# Shaping a minibinder against a tRNA deaminase

The starting design is a 90-residue helical minibinder, modelled with its first and third helices resting against a tRNA-specific adenosine deaminase from Eubacteriales.

Target sequence: MTDEEIMRRCIALAEKATENGDVPVGAVVVRRSSGEIVGEGYNRREADGCSLAHAELMAIKQASETLGGWHLTDCALYVTLEPCAMCAGAVINSRVDEVIWGASDPRFGACGSKIDLFSLGFNHTPAVRSGVLADECAALLKSFFRKLRERGKRRSRGGDVND

Starting binder: GVEARRKEIAEMEEELAEVQEDYSKYPLDEKEALEWIEKQVKENPEKFGEGDIRPFMVYIDYAVDYLILMEHMLKEAEEKLEEELAEEAQ

Folding the sequences together gives this model.
């Protein structure tokens, strides 16, 4: 599978997140030597009521289960949105060899936008690539927020300040 | 080309201004938003139930996400325009 084909799988996963009102972020872990997807995830912060329920952590956890261990050498993480500090730390802790994302995250991105966690000299540094289907990944996020705003406007016209 | 990019930027600027106006009625800084909603709950308890402010705080958080994303997309489009203008000058 090409980078774009893998990222399209991440986008499809991201769309599942919207079914529960979650920001559309999707991720997969690929075993680099085989090209096999060994873990998948999508954002579930709202669905699970849990701030730890990020797409990347779900995918990394599944990859560890599939491969039978916590050490994810020979793996690449693909994700639609630049990882935050929590997920970048998970990449370091799990020894994932490569991280590839679509859209940059100017607010929380910890792989070069807000900070660069991988430049701090930890005992593990993944290879990084960005911009795979970047415009499409960003458009997915924008579409979600636009719909959420439109729903809020309809409820505000009904007089509820909390909409 | 350059002309298409200029049109895209103008459309993004107009949309961003509309979204900024919609959210201008609320403080968007997290601390200020918290203080604001706590005051609203205190002054209008019948409107906000037993002071559950969490839906409002989530709404503000998503508003900030949207504005930051749009500002970032606009900045990227402006950088692409600069590159395209430099290419035309060569």
């Amino acid at each position: 599978m090409t980078d774009e084909e893998i990222m399209r799988r991440c986008i499809a996963l991201a769309e599942k997140a919207t079914e529960n009102g979650d920001v559309p972020v999707g991720a997969v872990v690929v075993r680099r030597s085989s090209g096999e997807i060994v873990g998948e995830g999508y954002n579930r912060r709202e669905a699970d009521g849990c701030s730890l329920a990020h797409a990347e952590l779900m995918a990394i956890k599944q990859a560890s289960e599939t491969l039978g261990g916590w050490h994810l050498t020979d793996c690449a993480l693909y994700v639609t949105l630049e990882p935050c500090a929590m997920c970048a730390g998970a990449v370091i802790n799990s020894r994932v060899d490569e991280v590839i994302w679509g859209a940059s995250d100017p607010r929380f991105g910890a792989c070069g936008s807000k900070i660069d966690l991988f430049s701090l000299g930890f005992n593990h540094t993944p290879a990084v690539r960005s911009g795979v289907l970047a415009d499409e990944c960003a458009a997915l996020l924008k579409s979600f927020f636009r719909k959420l705003r439109e729903r809020g406007k309809r409820r505000s016209r009904g007089g509820d300040v909390n909409d | 080309g350059v002309e298409a990019r200029r049109k895209e930027i103008a459309e993004m600027e107009e949309e961003l201004a509309e979204v900024q106006e919609d959210y201008s009625k609320y403080p968007l800084d997290e601390k200020e938003a918290l203080e604001w909603i706590e005051k609203q709950v205190k002054e209008n308890p019948e409107k906000f139930g037993e002071g559950d402010i969490r839906p409002f705080m989530v709404y503000i958080d998503y508003a900030v996400d949207y504005l930051i994303l749009m500002e970032h997309m606009l900045k990227e489009a402006e950088e692409k325009l600069e590159e395209e203008l430099a290419e035309e000058a060569q």

The binder's third helix supplies most of the contact. Its Tyr62, Tyr66 and Leu69 gather around Phe145 on a target helix, while the stretch from Asp61 to His72 runs past the target loop carrying Pro106 and Arg107. From the binder's first helix, Glu15 and Asp22 reach toward the target's positively charged Lys142, Arg146, Arg149 and Lys153.

All structures and outcomes here are computed, and none has been checked by experiment. Each round mutates the running best, which at first is the starting design.

## Round 1: Tyr62→Arg

Is the Tyr62→Arg variant a weaker or stronger partner for the target? Weaker, the prediction says.

On the binder's third helix, Tyr62 lies against the target's Val23, Phe145 and Leu148 and hydrogen-bonds to its Arg45 and Glu46. With arginine, the model finds no reliable placement. A positive charge is probably a poor substitute for an aromatic ring among these nonpolar neighbours. Tyrosine stays.

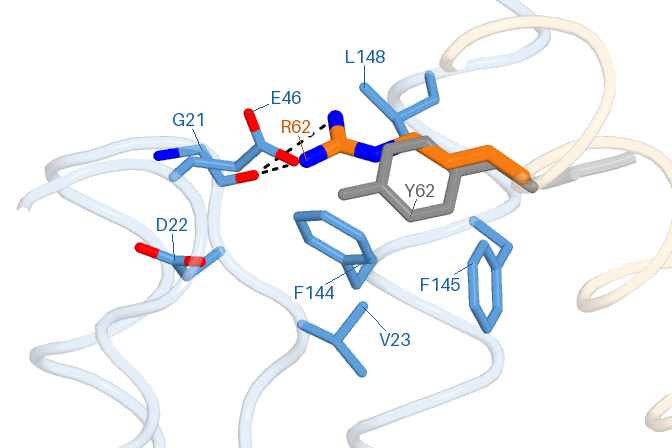
Tyr62→Arg near the target's Val23, Glu46, Phe145 and Leu148, with the old side chain in gray, the new one in orange and target residues in blue. Dashes in these pictures mark polar contacts in a single prediction; some don't hold up in repeat predictions, and the text doesn't count them.

## Round 2: Asp22→Ser

How does the Asp22→Ser variant bind compared with the running best? It is predicted to bind more weakly.

The binder's Asp22 forms salt bridges from the first helix to the target's Arg149 and Lys153. Serine is short and neutral, and the variant's position on the target becomes uncertain. Losing the charge pairing is the likely cause, and aspartate is retained.

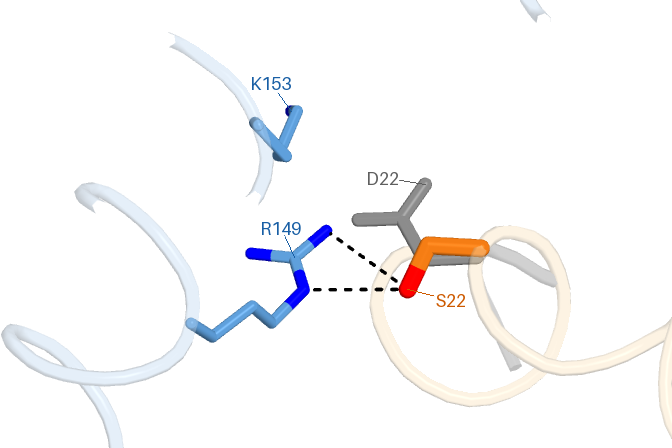
Asp22→Ser beside the target's Arg149 and Lys153.

## Round 3: Tyr66→Arg

Where should Tyr66→Arg rank against the running best? Far below it in predicted binding.

Tyr66, on the binder's third helix, rests on the target's Phe145, Arg146 and Arg149. The arginine variant yields no convincing docked arrangement. Placing a positive charge among the target's own arginines plausibly causes repulsion, so the mutation is dropped.

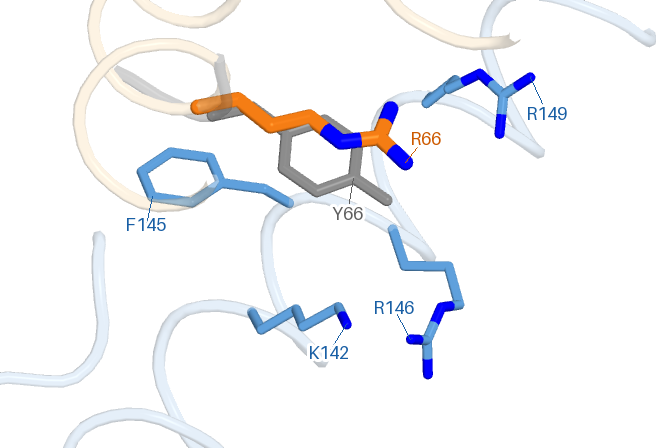
Tyr66→Arg, with the variant laid onto the earlier design's pose, near the target's Lys142, Phe145, Arg146 and Arg149.

## Round 4: Asp65→Ser

What effect does Asp65→Ser have on binding? A favourable one: predicted binding improves.

Asp65, also on the binder's third helix, lies against the target's Arg107 and Phe145 and makes a salt bridge with the arginine. Serine keeps the Phe145 contact and hydrogen-bonds to Arg107 instead. Charged groups are costly to strip of water, so a small neutral hydroxyl may fit more comfortably beside the phenylalanine ring. Ser65 joins the running best.

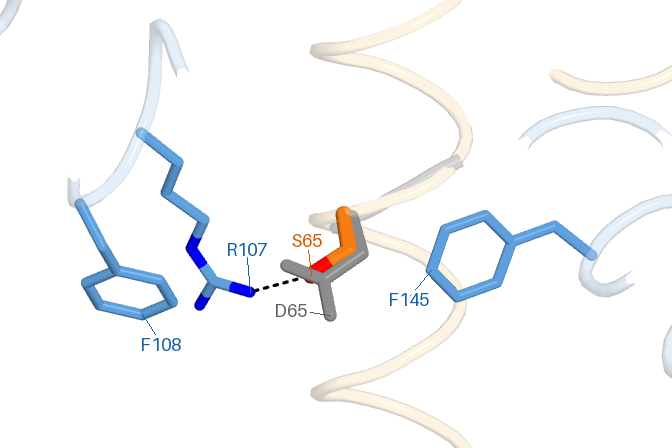
Asp65→Ser with the target's Arg107, Phe108 and Phe145.

## Round 5: Trp36→Phe

Does Trp36→Phe strengthen or weaken the complex? Neither, to any clear degree, in the prediction.

This position is on the binder's second helix, where neither ring makes lasting contact with the target. Shrinking it would be expected to matter little as long as the fold holds. The running best keeps tryptophan.

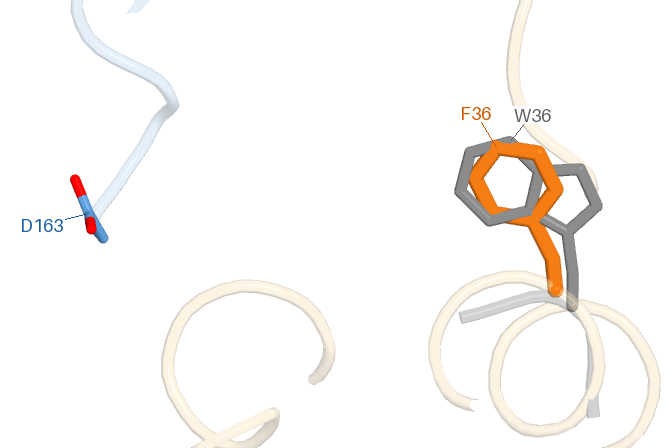
Trp36→Phe, shown with the target's Asp163.

## Round 6: Asp61→Asn

Does Asp61→Asn reduce binding? No, predicted binding holds about steady.

From the binder's third helix, Asp61 forms salt bridges with the target's Arg45 and Arg107, plus a backbone hydrogen bond with Arg107. Asparagine preserves the backbone bond and trades the salt bridges for hydrogen bonding to Arg107. A neutral polar group of similar shape seems to suffice, but with nothing gained, aspartate remains.

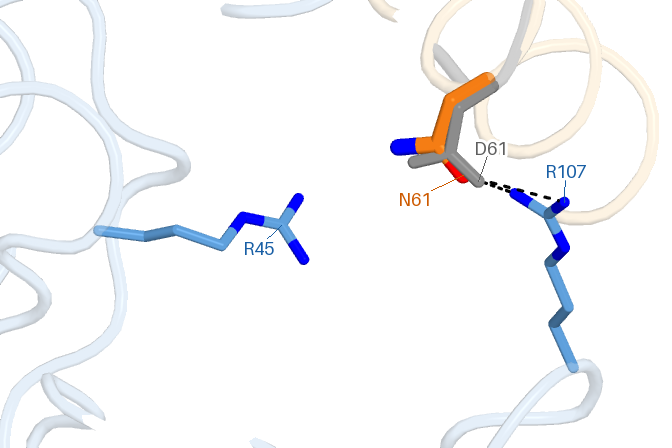
Asp61→Asn next to the target's Arg45 and Arg107.

## Round 7: Asp52→Asn and Lys80→Tyr

Do Asp52→Asn and Lys80→Tyr together make a weaker or stronger partner? Stronger, it appears from the model.

Both sit on the binder's third helix. Position 52 has no persistent target contact before or after, and Lys80, which by now only grazes the target's Asp135, gives way to a tyrosine with none either. Elsewhere, the binder's Tyr62 loses its hydrogen bond to the target's Glu46, gains one to the backbone of Gly21 and picks up contact with Phe144.

The mutated residues' own contacts do not explain the gain, and neither mutation can be credited alone. Both are carried forward.

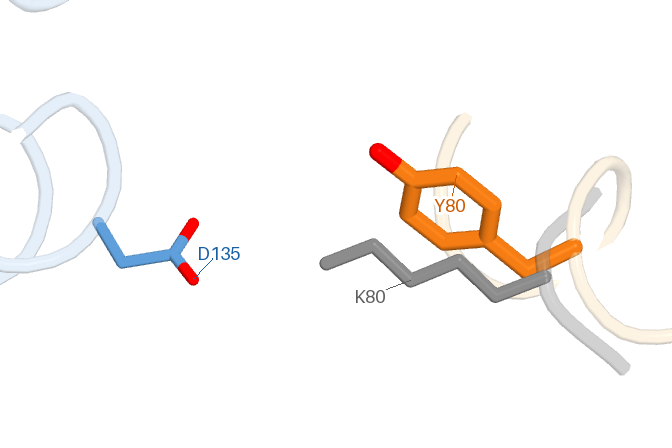
Lys80→Tyr, shown with the target's Asp135.

## Round 8: Glu15→Leu

How does the Glu15→Leu variant bind compared with the running best? Much more weakly, according to the prediction.

Glu15, on the binder's first helix, makes salt bridges with the target's Lys142 and Arg146. Leucine offers these charges nothing to pair with, which may be why the model no longer settles on a dependable complex. Glutamate stays.

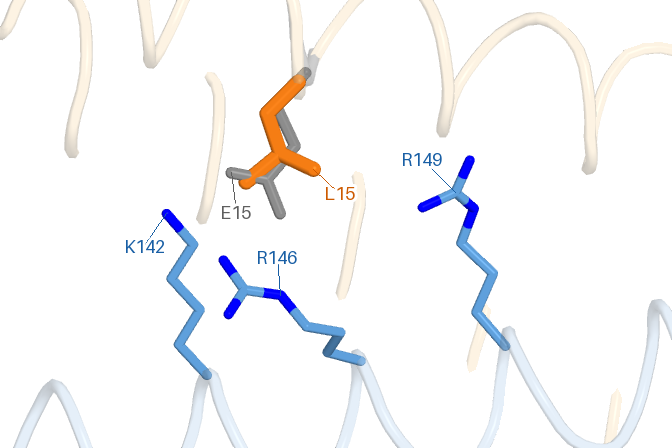
Glu15→Leu, with the variant laid onto the earlier design's pose, near the target's Lys142, Arg146 and Arg149.

## Round 9: Tyr66→Glu

How should Tyr66→Glu be ranked against the running best? Above it in predicted binding.

The binder's tyrosine leans on the target's Phe145, Arg146 and Arg149. Glutamate gives up the Arg146 contact, still lies against the other two and adds a salt bridge to Arg149. The binder's Asp22 also comes to rest against that arginine.

Set beside round 3, this suggests that the sign of the charge matters here: glutamate complements a positive patch that arginine would repel. Glu66 enters the running best.

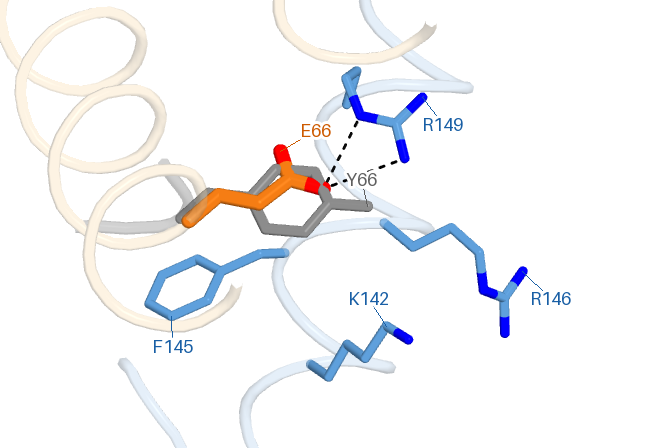
Tyr66→Glu among the target's Lys142, Phe145, Arg146 and Arg149.

## Round 10: Leu69→Val

What does Leu69→Val do to binding? It is strongly unfavourable, and predicted binding falls sharply.

Leu69 extends from the binder's third helix to nestle against the target's Leu141, Lys142 and Phe145. Valine holds none of these contacts steadily. It is hydrophobic too, but probably too short to reach, and its branching near the backbone is less suited to a helix. Leucine is kept.

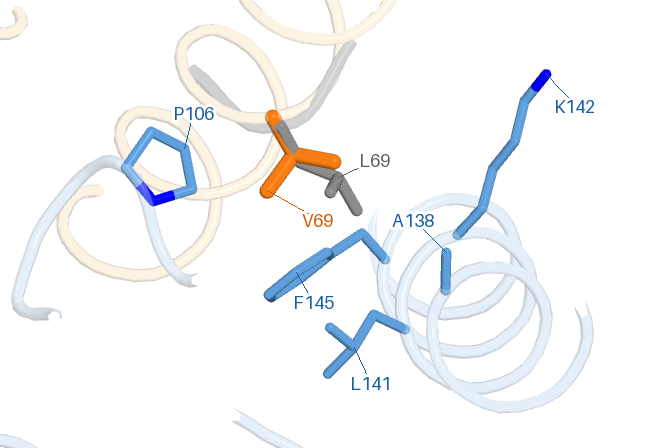
Leu69→Val facing the target's Pro106, Ala138, Leu141, Lys142 and Phe145.

## Round 11: Glu66→Gln

Does Glu66→Gln strengthen or weaken the complex? It weakens the modelled complex considerably.

Glutamine touches the target's Phe145 and Arg149 as glutamate does, but cannot form the salt bridge. The binder's Asp22 also stops resting on Arg149 and its Arg54 loses a salt bridge to the target's Glu46, although its Glu15 gains one to Arg146.

The two side chains are nearly the same shape, so the missing negative charge is the likeliest explanation. Glu66 stays.

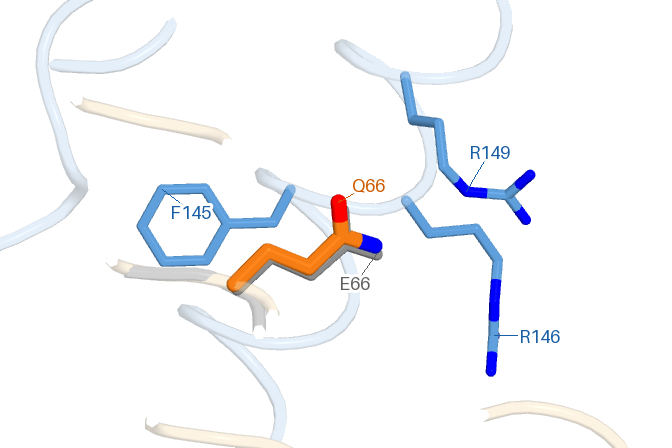
Glu66→Gln with the target's Phe145, Arg146 and Arg149.

## Round 12: Asp22→Glu and Lys25→Pro

Does combining Asp22→Glu with Lys25→Pro reduce binding? Yes, predicted binding drops by a wide margin.

The binder's Asp22 both touches and pairs with the target's Arg149 and Lys153, despite the like-charged Glu150 nearby. The longer glutamate keeps the salt bridges but no longer lies against Lys153. In the binder loop just beyond, Lys25 hydrogen-bonds to the target's Ser156, whereas proline makes no stable contact.

A poorer fit at 22, the lost hydrogen bond or a stiffened loop could each contribute, and this round cannot separate them. Neither mutation is adopted.

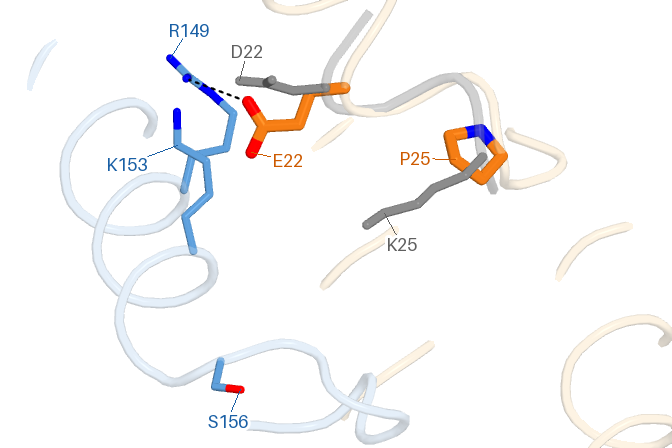
Asp22→Glu and Lys25→Pro near the target's Arg149, Lys153 and Ser156.

## Round 13: Tyr62→Leu and Leu69→Phe

Is the variant with Tyr62→Leu and Leu69→Phe a weaker or stronger partner? Weaker, going by the model.

Leucine at binder position 62 keeps tyrosine's contacts with the target's Phe144 and Leu148, but loses Val23, Phe145 and the hydrogen bond to the Gly21 backbone. Phenylalanine at 69 keeps Leu141 and Lys142 while exchanging Phe145 for Ala138. Elsewhere, the binder's Tyr59 meets the target's Leu148, its Glu15 pairs with Arg146, and its Arg54 parts from Glu46.

Both mutated positions let go of Phe145, which may matter, though the pair alone cannot show which mutation is responsible. The running best is unchanged.

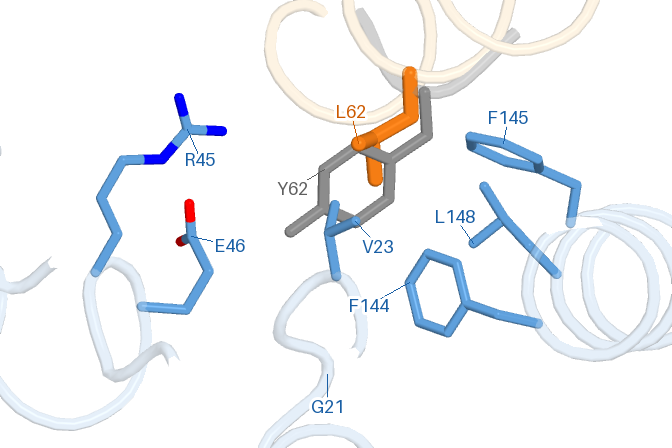
Tyr62→Leu, from the double mutant, with the target's Gly21, Val23, Phe144, Phe145 and Leu148.

## Round 14: Tyr62→Leu

How does Tyr62→Leu on its own bind compared with the running best? It is expected to bind more weakly.

Here leucine touches the target's Phe144, Phe145 and Leu148, but again lacks tyrosine's Val23 contact and hydrogen bond to Gly21. The binder's Tyr59 gains contact with Leu148, while its Leu69 slips off Lys142.

This mutation is thus enough for a predicted loss even with Phe145 engaged, suggesting that tyrosine's reach and hydroxyl both count. Tyr62 remains.

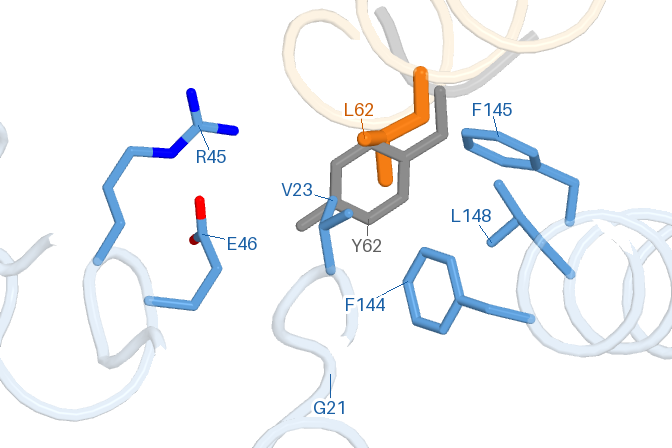
Tyr62→Leu alone, with the target's Gly21, Val23, Phe144, Phe145 and Leu148.

## Round 15: Asn52→His

Where does Asn52→His rank against the running best? About level with it in predicted binding.

In the current model, the binder's Asn52 hydrogen-bonds to Asn162 in the target's C-terminal tail. Histidine merely brushes Val161 and Asn162. That bond seems to contribute little, perhaps because chain ends are often mobile. Asparagine is retained.

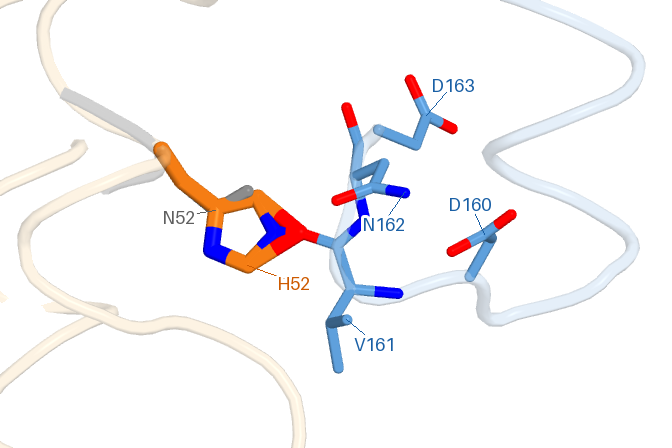
Asn52→His beside the target's Asp160, Val161, Asn162 and Asp163.

## The best design

The overall best is the round 9 design, carrying Asp52→Asn, Asp65→Ser, Tyr66→Glu and Lys80→Tyr. Its interface is modelled with confidence, and its predicted binding is far better than the starting design's.

Final binder: GVEARRKEIAEMEEELAEVQEDYSKYPLDEKEALEWIEKQVKENPEKFGEGNIRPFMVYIDYAVSELILMEHMLKEAEEYLEEELAEEAQ

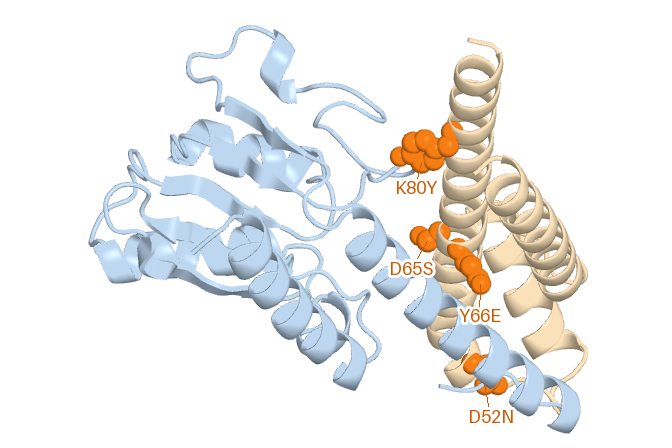
The whole final complex, with the target in pale blue, the binder in pale orange and side chains that differ from the start as orange spheres.

## What this target wants

The predictions favor a nonpolar centre around the target's Phe145. Binder position 62 does best with tyrosine, which covers this patch and hydrogen-bonds at its edge, while position 69 suits leucine's reach. Arginine or leucine at 62 and valine at 69 are the substitutions to avoid.

Along the target's positive stretch from Lys142 to Lys153, they favor acidic side chains: Glu15, Asp22 and Glu66. Neutralising any of these lowers predicted binding, and arginine at 66 is especially costly. Glutamate at 22 together with proline at 25 also fares badly.

Facing the target's Arg107, charge appears less important: serine beats aspartate at binder position 65, and asparagine roughly matches it at 61. The swaps tried singly at 36 and 52 change little. Overall, the models favor keeping Tyr62 and Leu69, placing a small polar residue at 65, and meeting the target's basic helix with negative charge.